The starting design is a 123-residue nanobody modelled against myelin P2 protein, where it sits mainly on a helical patch of the surface. All structures and binding outcomes described here are computed, not measured.

Target sequence: MSNKFLGTWKLISSEHFDDYMKALGVGLATRKLGNLAKPTVIISKKGDYITIRTESTFKNTEISFKLGQEFEETTADNRKTKSVVTLERGSLNQVQKWDGKETSIKRKLVDGKMVVECVMKGVTCTRIYEKV

Starting design: EVQLVESGGGLVQPGGSLRLSCAASGFLSSLLVVGWFRQAPGQEREFVALILIKDGDSDYSDSARGRFTISRDNAKNTVYLQMNSLKPEDTGVYFCAALLKFPGFKNIKFDYWGQGTQVTVSS

Here is the predicted structure of the unmutated complex.
């Protein structure tokens, strides 16, 4: 994994996040909270384990995984998923699967920023983070 | 523990205005968000508005946007819902609710609810 993902990242832009959450089945009040959140994402590595911690005003989440190895995840919106993260052409590609559904979260580095693309049912959300 | 008491409901004609108050008491240091919800007879409770206590950021349902304003007075530990241009479909029991943040990784939900105040919009 590129060491360039490691560190602390703050959200600086968000497009179509409400649409993405709606596609996930997130209720209106929770989507409004999500749209107001300005999370900090902390990415670290110890040995083969990568940890992505998301801290926000409303909820902190954390996942720890080995690339290519399935793990169980409870998401911020309370889905219990089987998840896998792979590294492809420098991007961290996460797939979450639950109840016969799936969504993808791709993290890539563009001009020193972390661009996160979330896709569900053809809805694409783009969230951009800046290193602190 | 947080306690919430709503007031300010009543009977009003269409096009009129009401101001609801939500007075909060108890352990307020962990209070993050106050929201207003409403429930008409035979219907599910629906989101109206919310406000972040620390900085005043707020958001609204589509039906409330442009007509209702949520605000806070942190000195009085009170959140207000100013309701203008009221319509018969705004009739219902209005509840305030609080969302708290505790240290650690916990699911976020509105944990504390007031008893509600009735709003009736009728000619």
């Amino acid at each position: 994994m590129s060491n360039k993902f490691l560190g602390t990242w703050k959200l600086i832009s968000s497009e179509h996040f409400d649409d993405y959450m709606k596609a996930l089945g997130v209720g209106l009040a929770t989507r409004k909270l999500g749209n107001l959140a300005k999370p900090t994402v902390i990415i670290s590595k110890k040995g083969d384990y990568i940890t992505i911690r998301t801290e926000s005003t409303f909820k902190n989440t954390e996942i720890s995984f080995k690339l290519g190895q399935e793990f169980e995840e409870t998401t911020a919106d309370n889905r219990k998923t089987k998840s896998v993260v792979t590294l492809e052409r420098g991007s961290l590609n996460q797939v979450q699967k639950w109840d016969g559904k799936e969504t993808s979260i791709k993290r890539k580095l563009v001009d020193g920023k972390m661009v996160v693309e979330c896709v569900m049912k053809g809805v694409t959300c783009t969230r951009i983070y800046e290193k602190v | 523990e947080v306690q919430l008491v709503e007031s300010g409901g009543g009977l009003v004609q269409p096009g009129g205005s009401l101001r609801l108050s939500c007075a909060a008491s108890g352990f307020l240091s962990s209070l993050l968000v106050v929201g207003w919800f409403r429930q008409a007879p035979g219907q599910e409770r629906e989101f109206v508005a919310l406000i972040l206590i620390k900085d005043g950021d707020s958001d609204y349902s589509d039906s409330a946007r442009g007509r209702f304003t949520i605000s806070r007075d942190n000195a009085k530990n009170t959140v207000y819902l100013q309701m203008n241009s009221l319509k018969p479909e705004d009739t219902g029991v209005y509840f305030c609710a609080a969302l708290l943040k505790f240290p650690g990784f916990k699911n976020i939900k509105f944990d504390y609810w007031g008893q509600g105040t009735q709003v009736t919009v009728s000619s």

Residues are numbered sequentially along each chain, not by an antibody scheme. The binder's Val33 in CDR1 and Leu50 in CDR2 rest against target Leu33, while its Leu52 meets target Leu36 and Phe58. From the binder's framework, Phe47 covers target Leu28, Ala29 and Lys32. That lysine also forms a salt bridge with binder Asp59 and lies near the like charge of binder Arg65.

Every mutation is in the binder, and each mutant is compared with the current lead, initially this design.

## Leu99 to Lys

Leu99 in CDR3 only grazes target Leu33. How does the Leu99 to Lys mutant compare with the current lead?

Prediction: It probably underperforms by a wide margin. The mutant cannot be placed reliably on the target and is set aside. Leucine may occupy a nonpolar space where a charge is costly to bury.

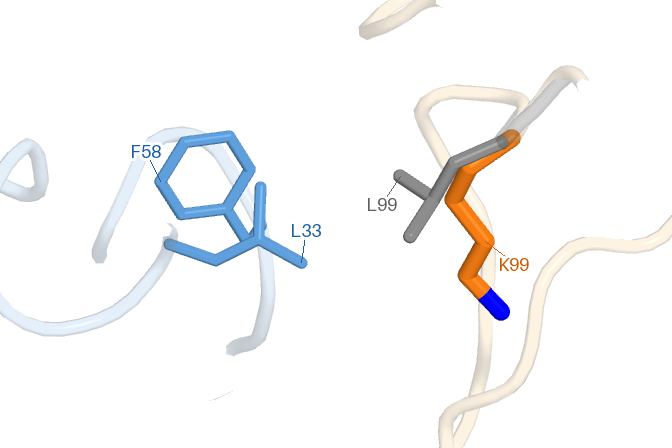
Leu99 to Lys is overlaid on the earlier pose, with the old side chain gray, the new one orange, and target Leu33 and Phe58 blue. The close-ups each come from a single predicted structure, whose polar contacts are dashed; only those that persist from model to model count as bonds in the text.

## Asp59 to Ser

Asp59 in CDR2 lies against target Lys32 and pairs with its charge. Is Asp59 to Ser tolerated without loss of affinity?

Prediction: Yes, and the computed affinity even improves. Serine gives up the salt bridge but stays against Lys32. Elsewhere, the backbone of binder Lys106 gains a hydrogen bond to target Lys59, and binder Leu52 leaves target Leu36. The salt bridge may have been worth little, as is common where water competes for the charges. Ser59 is carried forward.

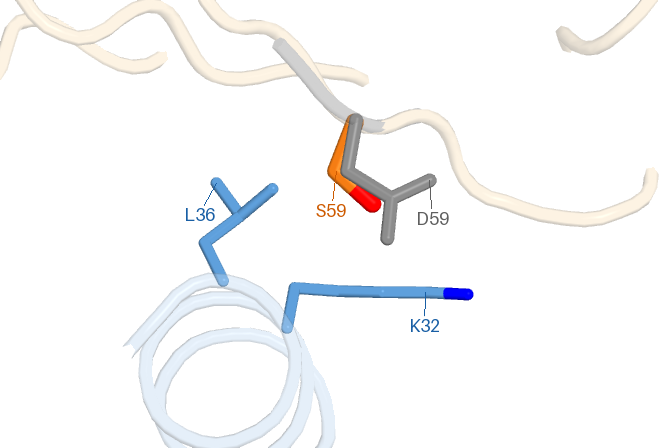
Asp59 to Ser is shown with target Lys32 and Leu36.

## Leu50 to Lys

Leu50 in CDR2 presses against target Leu33. Would Leu50 to Lys make binding worse or better?

Prediction: Much worse. No dependable binding pose emerges, and the lead keeps leucine. The likely cause is that a charged amine makes a poor partner for the target's hydrophobic leucine.

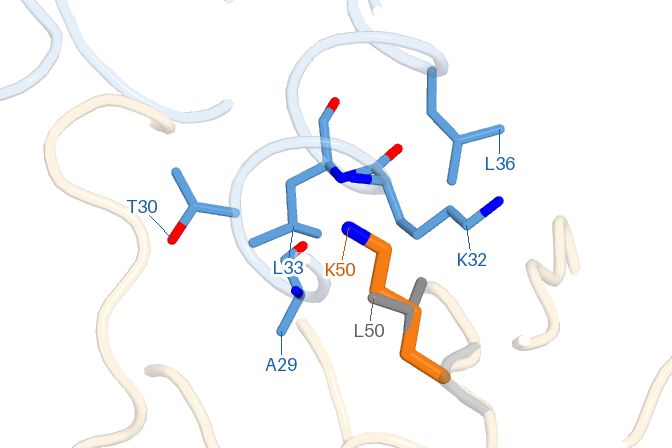
Leu50 to Lys is overlaid on the earlier pose near target Ala29, Lys32, Leu33 and Leu36.

## Ile108 to Tyr

Ile108 in CDR3 contacts target Lys59. Does Ile108 to Tyr leave binding increased, decreased or unchanged?

Prediction: Sharply decreased. The modelled complex becomes uncertain, so isoleucine stays. Tyrosine's long ring and polar hydroxyl may not fit a space suited to a compact aliphatic group.

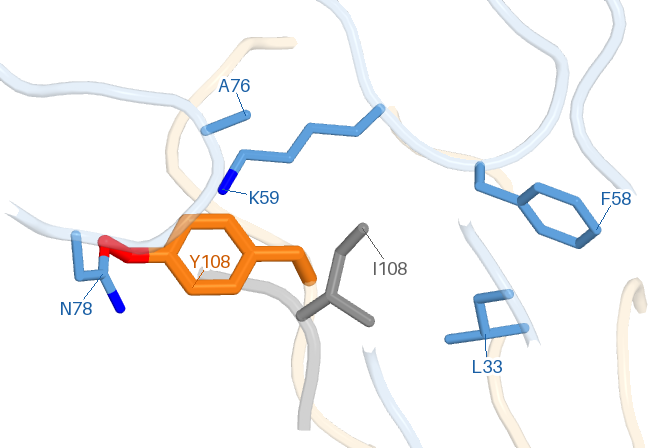
Ile108 to Tyr is shown among target Leu33, Phe58, Lys59, Ala76 and Asn78.

## Leu32 to Phe

The binder's Leu32, in CDR1, brushes target Thr57 and Phe58. Is Leu32 to Phe a neutral change for binding?

Prediction: No, it is detrimental. The new ring rests on target Phe58 and the binder shifts, bringing its Phe102 against that residue too. However, the backbones of binder Tyr60 and Lys106 lose their hydrogen bonds to target Lys32 and Lys59, respectively. The extra packing seemingly fails to repay those losses, and the mutation is dropped.

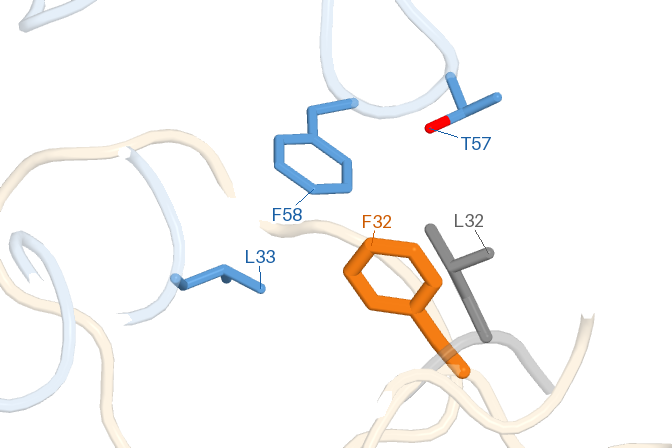
Leu32 to Phe is shown beside target Leu33, Thr57 and Phe58.

## Leu52 to Gly

In the current lead, Leu52 of CDR2 leans on target Phe58. If the Leu52 to Gly mutant were made, would it lose grip on the target?

Prediction: Yes, its grip is expected to loosen greatly. No convincing pose remains, and the lead is unchanged. Glycine removes the hydrophobic side chain and makes the backbone more flexible, either of which could be responsible.

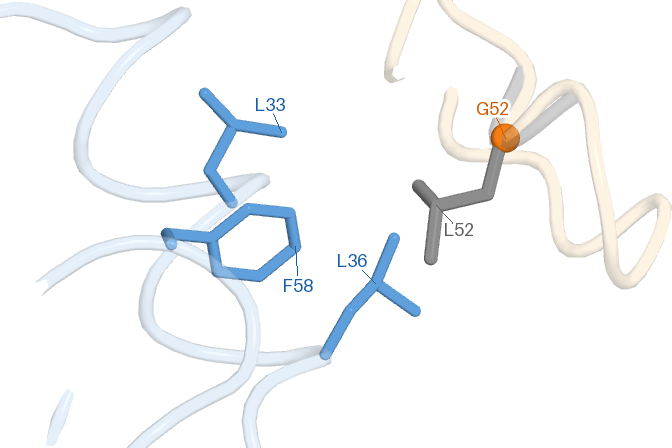
Leu52 to Gly is overlaid on the earlier pose with target Leu33, Leu36 and Phe58.

## Phe110 to Met

Phe110 in CDR3 makes only glancing contact with target Ala29 and Leu33. How does Phe110 to Met fare against the current lead?

Prediction: It probably falls far short. The binder's placement becomes unreliable, so phenylalanine is retained. Such light contacts do not explain so large an effect, though the ring may help hold CDR3 in shape.

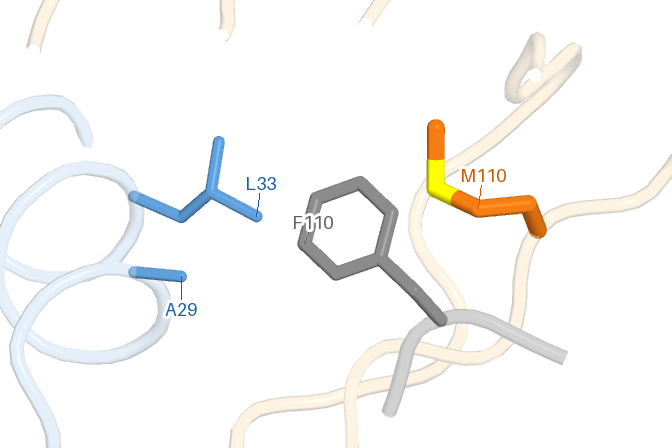
Phe110 to Met is shown with target Ala29 and Leu33.

## Pro103 to Asp

Pro103 in CDR3 has no consistent contact with the target. Can the binder take Pro103 to Asp without losing affinity?

Prediction: Yes, and the modelled affinity rises. The pose shifts, and the backbone of Asp103 hydrogen-bonds to target Asn78. Binder Leu52 and Asp57 settle against target Leu36, and Asp57 forms a salt bridge with target Lys38. Some contacts go, including that of binder Phe37 with target Ala29. Removing proline's rigid ring may let the binder seat better, so the benefit need not come from the new charge. Asp103 joins Ser59 in the lead.

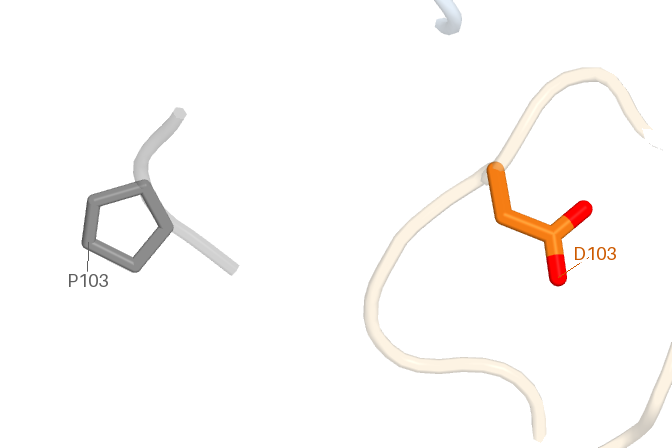
Pro103 to Asp is shown with the previous binder overlaid on the new pose.

## Leu99 to Ile

Leu99 in CDR3 still just reaches target Leu33. Would Leu99 to Ile make this a worse binder or a better one?

Prediction: Worse. Isoleucine touches Leu33 just as lightly, but the pose moves. Despite some new contacts, binder Phe102 comes off target Thr30 and Phe58, and binder Asp103 loses its backbone bond to target Asn78. Branching closer to the backbone may nudge CDR3 out of position. The lead keeps leucine.

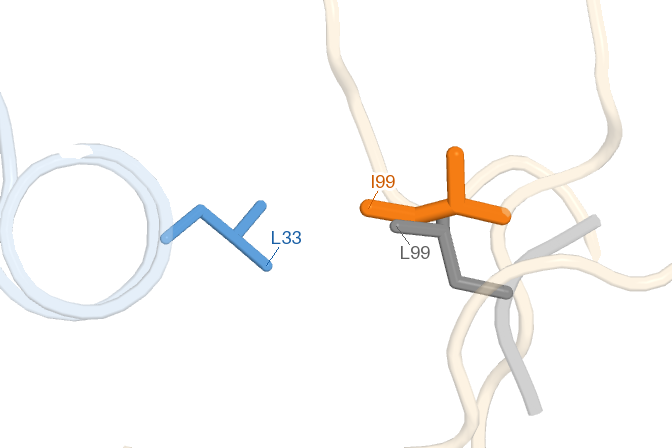
Leu99 to Ile is shown next to target Leu33.

## Leu50 to Tyr

Leu50 in CDR2 remains against target Leu33. With Leu50 to Tyr, is binding increased, decreased or unchanged?

Prediction: Greatly decreased. The mutant has no trustworthy pose and is discarded. Tyrosine and lysine are both longer than leucine and polar at the tip, which suggests that this site prefers a modest, wholly nonpolar side chain.

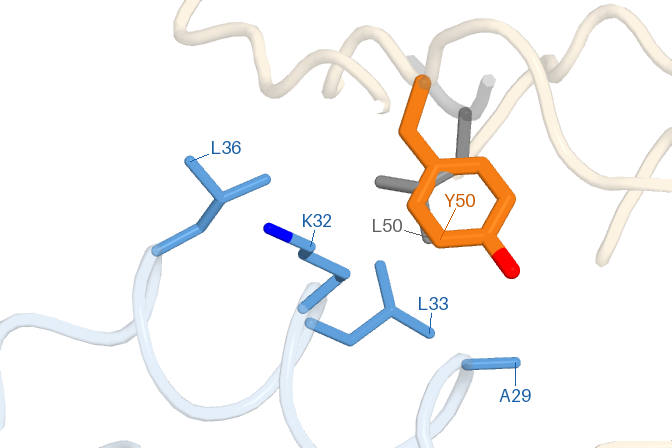
Leu50 to Tyr is shown with target Ala29, Lys32, Leu33 and Leu36.

## Asn107 to Thr

Asn107 in CDR3 skims target Gly27 and Thr30. Is Asn107 to Thr neutral as far as binding goes?

Prediction: No, it is harmful. Threonine makes a hydrogen bond to target Asn78, and the binder shifts so that CDR1 gains contact with target Thr57 and Phe58. Meanwhile, binder Leu52 leaves target Leu36, and binder Phe102 leaves target Thr30. Contact with the helical patch may be worth more than what replaces it. Asn107 stays.

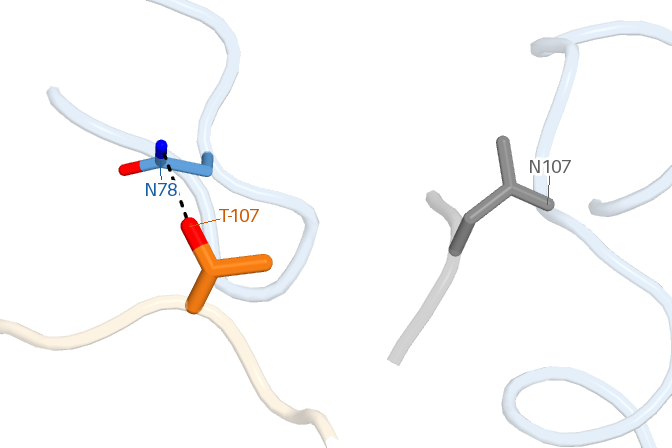
Asn107 to Thr is shown near target Asn78, with the previous binder overlaid on the new pose.

## Phe105 to Gly

Phe105 in CDR3 hydrogen-bonds through its backbone to target Thr30. Would a Phe105 to Gly mutant lose its grip?

Prediction: No, its grip is expected to tighten. Gly105 forms a backbone-to-backbone hydrogen bond with target Ala76, and binder Lys106 gains a salt bridge to target Asp77, though it also nears the target's positive Arg79. Binder Val33 and Asp103 lose contact with target Leu33 and Asn78, respectively. Glycine can adopt backbone angles that other residues resist, which plausibly lets CDR3 fit against this target loop. Gly105 is carried forward with Ser59 and Asp103.

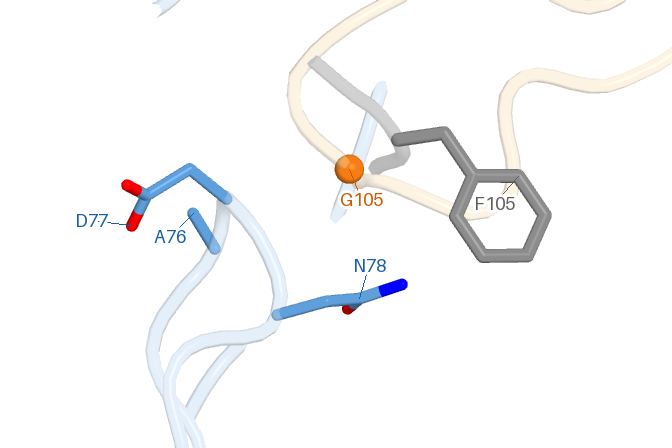
Phe105 to Gly is shown beside target Ala76, Asp77 and Asn78.

## Ser59 to Glu

Ser59 in CDR2 sits against target Lys32. How does Ser59 to Glu measure up to the current lead?

Prediction: It probably matches it. Glutamate touches target Lys32 and Leu36 but forms no salt bridge. Since it does about as well as serine, negative charge alone is unlikely to explain aspartate's earlier disadvantage. The lead retains serine.

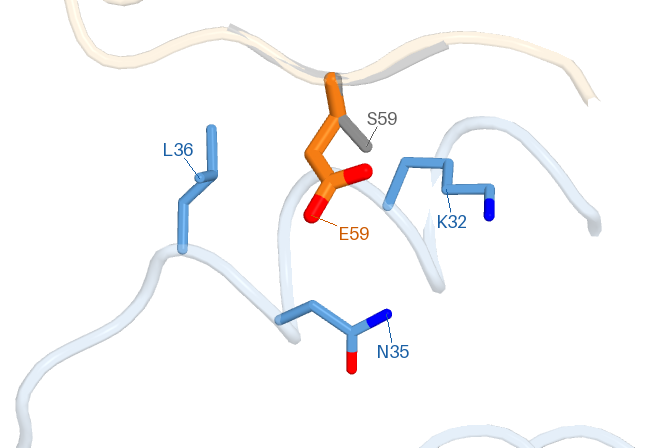
Ser59 to Glu is shown with target Lys32, Asn35 and Leu36.

## Lys106 to Trp

Lys106 in CDR3 lies along target Gly25 and Val26, hydrogen-bonds to the backbone of target Leu24, and pairs with target Asp77 near Arg79. Its own backbone bonds to target Gly27 and Thr30. Is Lys106 to Trp tolerated without loss of affinity?

Prediction: No, the computed affinity falls steeply. Tryptophan covers target Leu24, Gly25, Val26 and Arg79 and keeps the Gly27 bond. However, the salt bridge and the bonds to Leu24 and Thr30 vanish, as does the link from binder Gly105 to target Ala76. Bulk apparently cannot replace this polar network, and lysine stays.

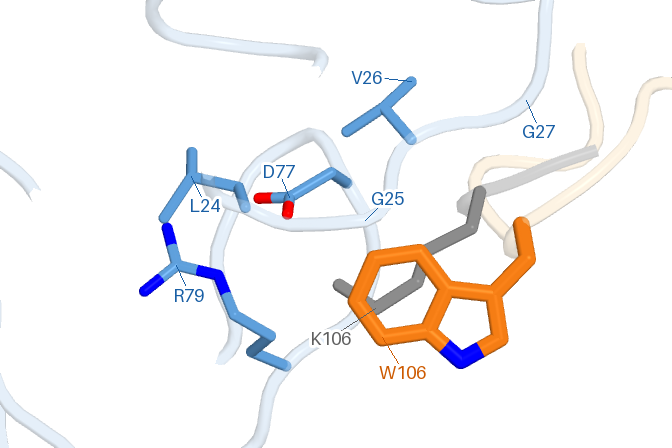
Lys106 to Trp is shown among target Leu24 through Gly27, Asp77 and Arg79.

## Leu99 to Phe

Leu99 in CDR3 remains in marginal contact with target Leu33. Would binding be worse or better with Leu99 to Phe?

Prediction: Worse. The larger ring makes no fuller contact with target Leu33, and binder Leu50 loses its hold on that residue. Taken with the lysine and isoleucine mutants, this suggests that leucine's shape and nonpolar character help position its neighbours. The lead is unchanged.

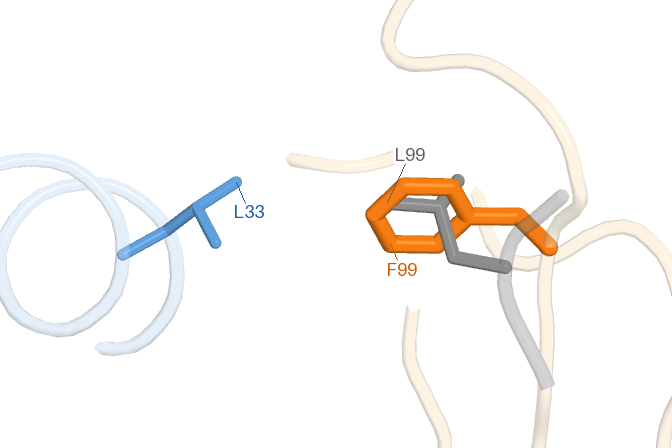
Leu99 to Phe is shown beside target Leu33.

## Phe102 to Leu

Phe102 in CDR3 spans target Thr30, Leu33 and Phe58. Should binding after Phe102 to Leu be classed as increased, decreased or unchanged?

Prediction: Strongly decreased. Leucine reaches only Phe58. The hydrogen bond from binder Gly105 to target Ala76 and the salt bridge from binder Lys106 to target Asp77 also disappear. The broad ring probably both bridges the target's helix and loop and steadies the rest of CDR3. Phenylalanine is kept.

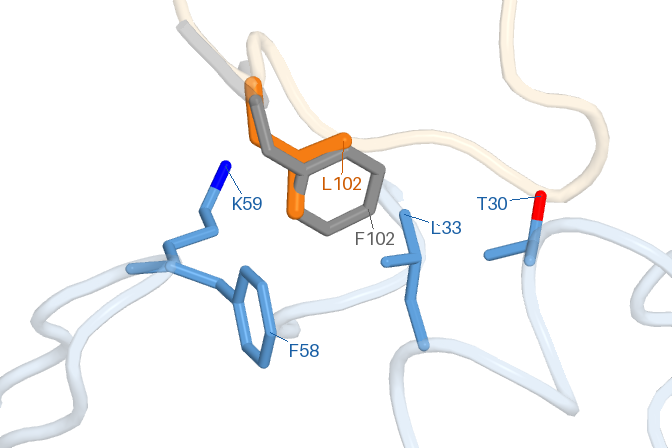
Phe102 to Leu is shown with target Thr30, Leu33, Phe58 and Lys59.

## Leu52 to Val

Leu52 in CDR2 now contacts both Leu36 and Phe58 of the target. Is Leu52 to Val a neutral change?

Prediction: Yes, roughly neutral. The shorter valine gives up Leu36 but holds Phe58. Set beside the glycine mutant, this suggests that a hydrophobic side chain reaching Phe58 is enough. With no clear gain, the lead keeps leucine.

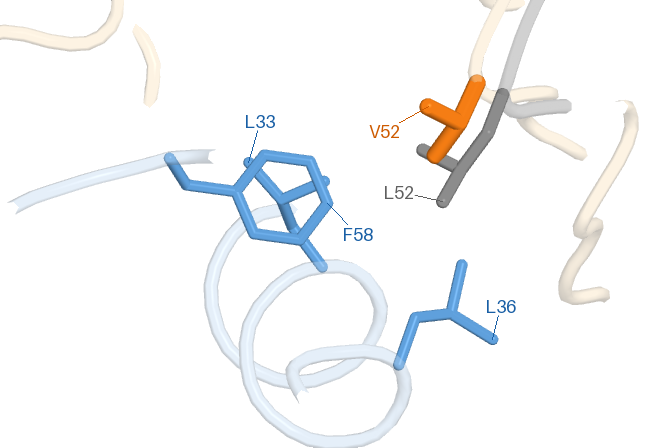
Leu52 to Val is shown near target Leu33, Leu36 and Phe58.

## What this target wants from a binder

The best design of the series combines Asp59 to Ser, Pro103 to Asp and Phe105 to Gly. It has a confidently modelled interface and is predicted to bind far better than the starting design.

Final design: EVQLVESGGGLVQPGGSLRLSCAASGFLSSLLVVGWFRQAPGQEREFVALILIKDGDSSYSDSARGRFTISRDNAKNTVYLQMNSLKPEDTGVYFCAALLKFDGGKNIKFDYWGQGTQVTVSS

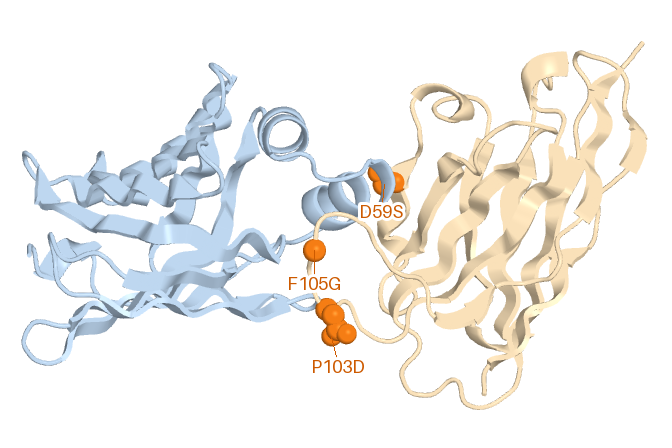
The whole final complex shows the target in pale blue, the binder in pale orange, and side chains that differ from the start as orange spheres.

The predictions favor hydrophobic cover over the target's helical patch and nearby Phe58. Binder Phe47 lies over target Leu28, Ala29 and Lys32, while binder Leu50, Phe102 and Ile108 converge on target Leu33. Among the residues compared, the binder does best with compact aliphatic groups at 50 and 108, an aromatic ring at 102, and leucine or valine at 52.

Around that core, they favor polar contacts: binder Lys106 reaching target Leu24 and Asp77, binder Gly105 meeting the backbone of target Ala76, and aspartate in place of proline at binder position 103, whose backbone now bonds to target Lys59. Binder Asp57 pairs with target Lys38, although no mutant tests its value. Binder position 59 accepts serine or glutamate and appears to need no salt bridge.

The predictions argue against putting charge at binder positions 50 or 99, adding bulk at 32, 50, 99 or 108, stripping the side chain from 52, or trading Lys106 for a large ring. They also favor keeping the binder's Leu99, Asn107 and Phe110, where the tested replacements lower predicted binding even though the original residues hardly touch the target.